Side-chain swaps in a minibinder against an SCP2 domain-containing protein

The target is a eukaryotic SCP2 domain-containing protein.

Target sequence: MIETKTVLVVTAAFGGAFFGTLATHALAPAPALKASFVAAEKSEALFNAMTAAIKADGAKMVELGGGVFQFVVSDGGPNGKFILDLKNGNGAATYGEDPHADCTLTMAAADWVALADGRLKLMSALMHGKLKIKGNQMLALKLDGPILQAIRQQK

Starting binder sequence: SEEEEKMRIMEEALDIFKNSPLEVKQAMLLLAVNYQELNKKNKAKYKDKVRDVFEMIVNGYSEKDILKAAKKLIKELKKALKEEKKAQ

In silico complex, binder last:
């Protein structure tokens, strides 16, 4: 009983009588906290997929990309910003911000997952206001296709 | 509903868009980017015009006609964006 909630603030002796009625519900912010953890988890999964795609064939990724992409997962928490460098060497994915990135793409975590899974198209995200593009928009076309497919294969 | 029908038409256009020639893809991307840069008032003003250009893809218009319509509307949107900056 306590194990399933872990957030029991006060446990009546019912746990001792061993069939208590005390149920501990998450506090009012629990739904927001769950959503925040899910978003951060999705953001991390996207970053790991990018790293794996670079490891698998970074030279090909650089050939396909030709630019430095700043990714922003708007609800992804402190690690929700990362750089996909498909311009230099065999490519790299690193956490952080680069104000000189060629193209910055901003979306919520759920929409990033949908895009990476092929359930959301880049143009649909843009037209519905889910995706914001800053910088060289033509690089976003290169992302939408083989690059996203390579990332999708690592999920 | 009317909103569901508009969404369905847009999704159909986007499916066909994926296989469009590169020049059409570039023009439609630029159209979308300029549209999203507009303020709320101008987004409402140009929403139907932008949708109409995407609808041309669904209706099988030629690349030439789609590019002409897209480039014309991009010019209108850029003018509106310029006027928004002057008003700031």

Every structure and binding verdict here comes from computation, and none from experiment.

Binder K25, on helix 2, lies against target L141. Is the predicted binding of K25→F tighter, looser or the same? Looser. The candidate cannot be placed reliably on the target, so its contacts offer no explanation. A hydrophobic neighbour is evidently not reason enough to add a ring.

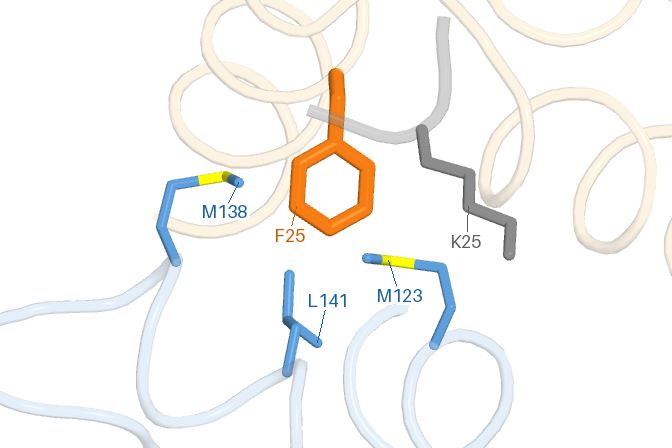
K25→F, with the old side chain in gray, the new one in orange and target M123, M138 and L141 in blue. Here and below, any dashes link polar atoms that lie close in one sampled model; the text counts only contacts that most of the models share.

Binder L29, also on helix 2, touches target M123, Q137 and L141. In which direction, if any, does L29→M move predicted binding? Neither, and leucine stays. Methionine may offer similar hydrophobic bulk, though this candidate's placement is uncertain.

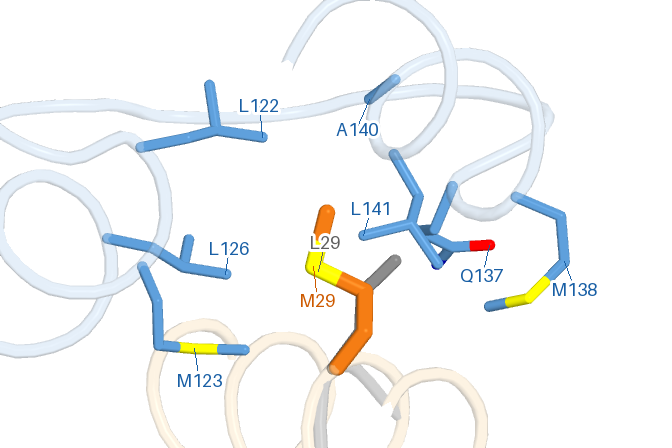
L29→M among target M123, L126, Q137 and L141.

What would you expect from M7→E, on helix 1, where the binder's methionine only grazes target H128? Expect stronger binding, probably, and this candidate becomes the reference, the design on which further swaps are made and judged. E7 holds no steady contact here, but binder V50 now meets target M127. Glutamate may suit the rim of the interface better than a greasy side chain does.

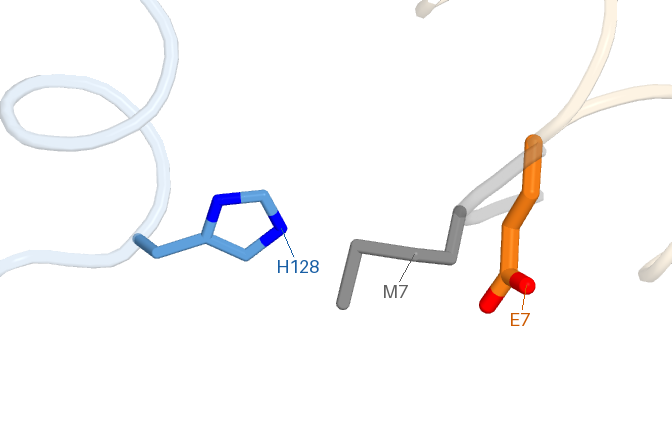
M7→E beside target H128.

Binder M28, on helix 2, brushes target M123. Would you estimate that M28→K improves, impairs or maintains binding? It is predicted to impair it. No dependable arrangement emerges, but a charge may be costly so near a hydrophobic patch.

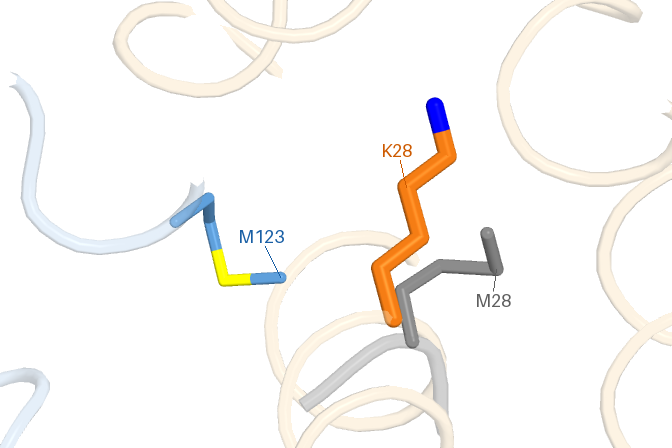
M28→K beside target M123.

Binder Q36, further along helix 2, rests on target L126. Is Q36→W one to keep or toss? Toss; predicted binding is far worse. The binder has no settled position, and the large indole may simply not fit where glutamine does.

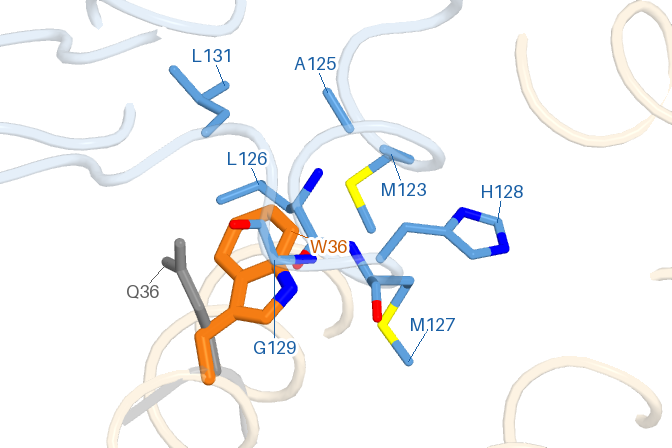
Q36→W, overlaid on the reference pose, near target L126, M127 and H128.

In the reference, binder L29 touches target Q137 and L141. What is the verdict on L29→Y: tighter, looser or the same? Far looser, by prediction, with no trustworthy contacts to inspect. One possibility is that tyrosine buries its hydroxyl among nonpolar groups without a hydrogen-bond partner.

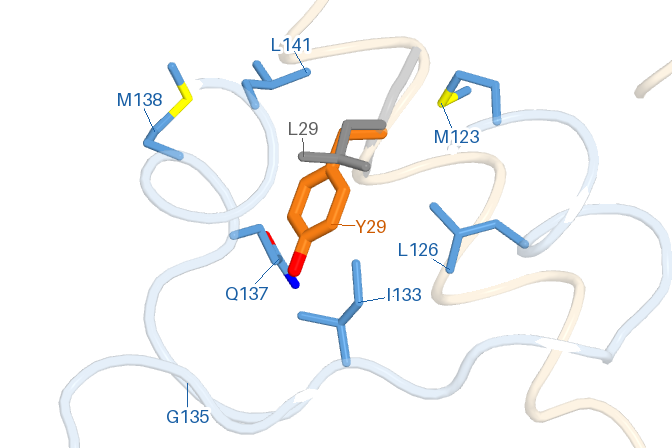
L29→Y, overlaid on the reference pose, among target M123, L126, I133 and L141.

Binder E11, on helix 1, makes glancing contact with target K121 and S124. Which way, if any, does E11→Y send computed binding? Steeply downward. The bound geometry is unresolved, but losing a negative charge near the target's lysine is a plausible cause.

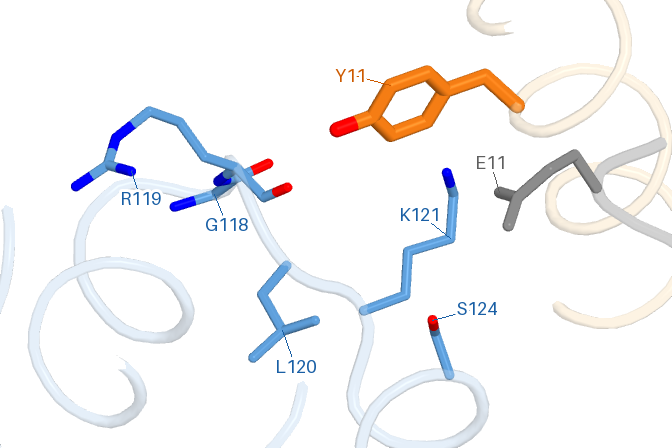
E11→Y, overlaid on the reference pose, near target K121 and S124.

What should happen with V33→Y, given that this helix 2 valine sits against target L126 and Q137? Expect weaker binding. The candidate finds no convincing fit, perhaps because tyrosine is too bulky for the space.

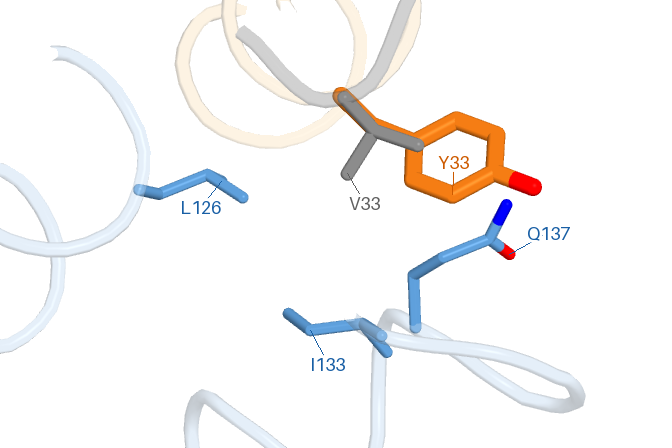
V33→Y near target L126, I133 and Q137.

Does Q36→E, at the binder glutamine resting on target L126, improve, impair or maintain binding? It is predicted to impair it severely, and the binder's position becomes uncertain. Glutamate has nearly the same shape but lacks the amide donor, which in the starting design hydrogen-bonds to the backbone of target L126 and M127. Together with the tryptophan result, this suggests a need for a slim, neutral donor.

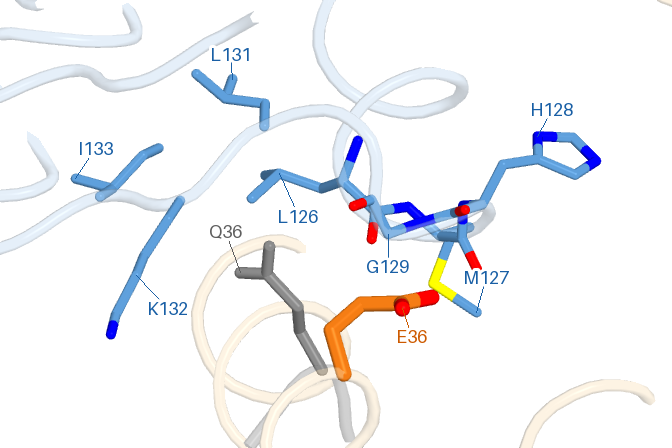
Q36→E, overlaid on the reference pose, near target L126, M127 and G129.

L29→F replaces the binder leucine that meets target Q137 and L141: keep or toss? Keep; predicted binding improves, and the reference now carries M7→E/L29→F. The ring reaches target L122, M123, L126, I133, Q137, A140 and L141. Binder L30 gains contact with target M138 and binder A32 with target M123, while binder V50 leaves target M127. Phenylalanine seems to fill this hydrophobic pocket better than leucine or methionine, and its contrast with tyrosine points to the hydroxyl as the earlier problem.

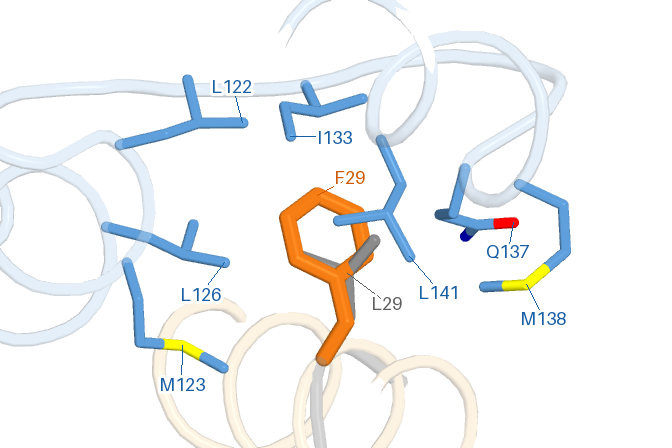
L29→F, with the old binder overlaid on the new pose, among target M123, L126, I133 and L141.

Binder K40, on helix 3, has no lasting contact with the target. Is K40→E tighter, looser or the same? About the same in the prediction, so lysine stays. Glutamate makes no steady contact either, which probably explains why reversing the charge matters so little.

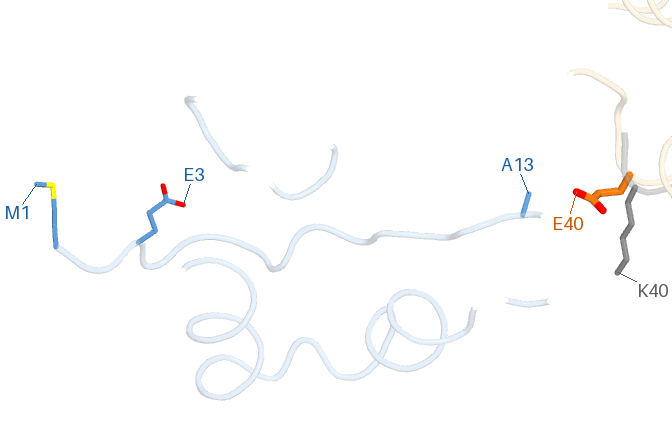
K40→E with target M1, E3 and A13.

Binder F54, on helix 3, leans on target M123 and M127. Where does F54→M take modelled binding? Downward. The new side chain touches the same two methionines, but a flexible chain probably supports them less well than a broad, rigid ring.

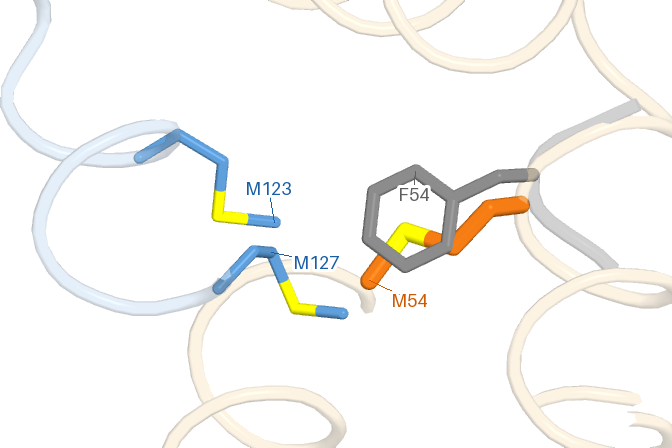
F54→M beside target M123 and M127.

What would you expect of R51→Y, at a helix 3 arginine with no consistent target contact? Expect much stronger binding, and the swap joins the reference. Binder Y51 settles against target M127. On helix 1, binder E11 gains a salt bridge to target K121 and a hydrogen bond to target S124, and binder L14 also meets that lysine. The benefit may therefore come partly from a better seating of the whole binder.

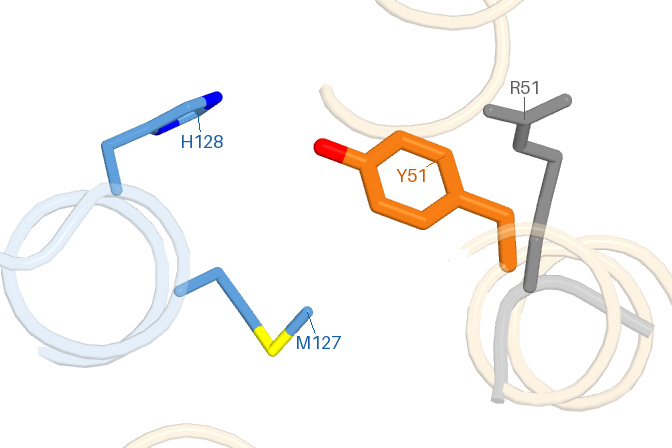
R51→Y near target M127 and H128.

Binder V33 still contacts target L126 and Q137. Is V33→L likely to improve, impair or maintain binding? The prediction is an improvement, and the swap is carried forward. Leucine keeps both partners, while binder F29 loses touch with target Q137. A modestly longer aliphatic chain may fit more snugly than valine without the bulk of tyrosine.

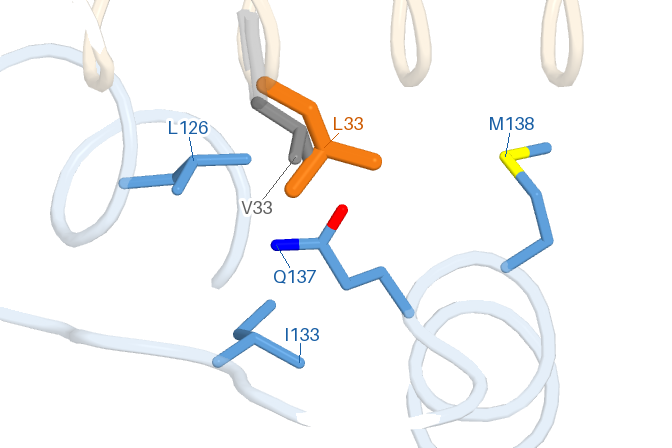
V33→L near target L126, I133, Q137 and M138.

Binder A32, on helix 2, faces target L126 and M127. Keep or toss A32→F? Toss; computed binding worsens greatly. The ring adds target M123, binder M10 reaches target M127 and H128, and binder Q36 hydrogen-bonds to the backbone of target L126. However, binder L30, Q36 and F54 lose their packing against target M138, M127 and M123, respectively. The ring seems to act as a wedge, making new contacts at the expense of established ones.

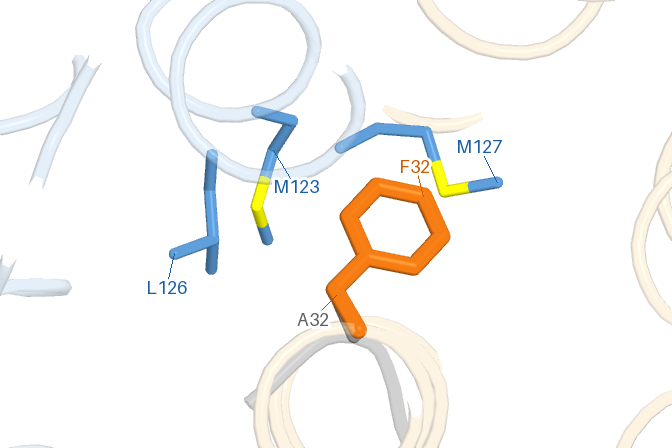
A32→F beside target M123, L126 and M127.

Tighter, looser or the same for F54→I, at the binder ring that spans target M123 and M127? Looser, as modelled. Isoleucine retains only target M127, probably because its shorter, branched shape cannot cover both. As with methionine, giving up the ring appears costly.

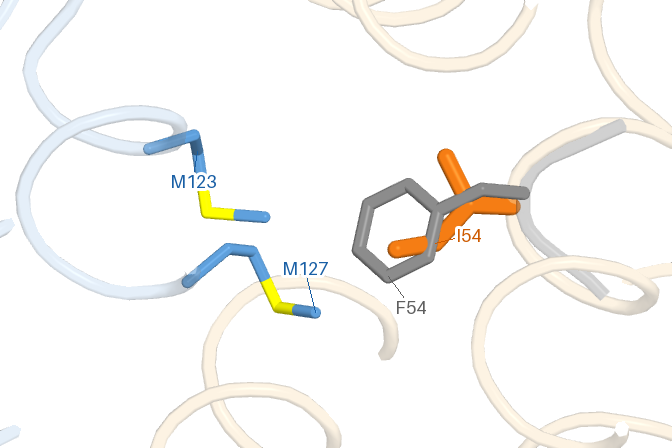
F54→I beside target M123 and M127.

For A32→S, at the binder alanine touching target L126 and M127, does predicted binding rise, fall or hold? It holds about level, and alanine stays. Serine keeps both contacts, suggesting that small size matters more here than strict hydrophobicity.

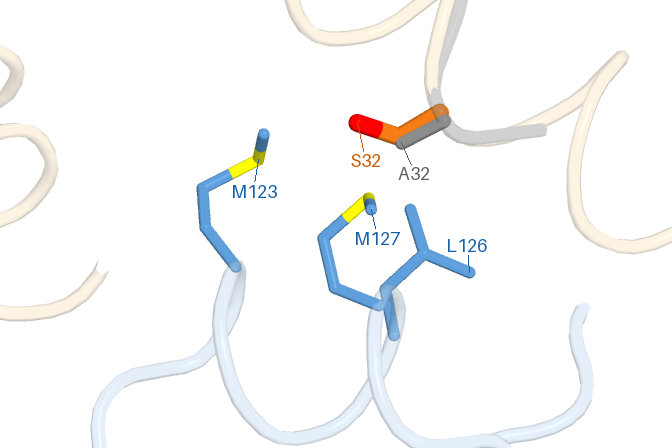
A32→S beside target M123, L126 and M127.

Which design comes out best overall? It is M7→E/L29→F/V33→L/R51→Y, which has a confidently modelled interface and is predicted to bind far better than the start.

Its sequence: SEEEEKERIMEEALDIFKNSPLEVKQAMFLLALNYQELNKKNKAKYKDKVYDVFEMIVNGYSEKDILKAAKKLIKELKKALKEEKKAQ

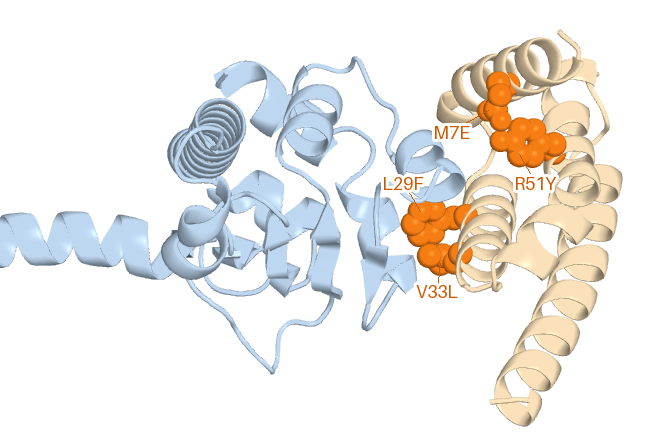
The whole final complex, with the target in pale blue, the binder in pale orange and the side chains that differ from the start as orange spheres.

What does this target want from a binder? The predictions favor close hydrophobic cover of target M123, L126, M127, M138 and L141, mostly from helix 2. On the binder, that means phenylalanine at 29, a medium aliphatic chain such as leucine at 33, a small residue at 32, and glutamine at 36, which hydrogen-bonds to the backbone of target M127. Binder Q26 and L30 cover target M138, and binder Y35 lies against target M127. On helix 3, the predictions favor phenylalanine at 54 and tyrosine at 51, although the tyrosine's own contact does not persist in the final model.

On helix 1, they favor hydrophobic L14 and F17 against target M123, with acidic residues alongside. In the final model, binder E11 and D15 form salt bridges with target K121, and binder E11 and E7 hydrogen-bond to target S124 and H128, respectively. The binder swaps that the predictions advise against are tyrosine at 11, 29 or 33, phenylalanine at 25 or 32, lysine at 28, tryptophan or glutamate at 36, and methionine or isoleucine at 54.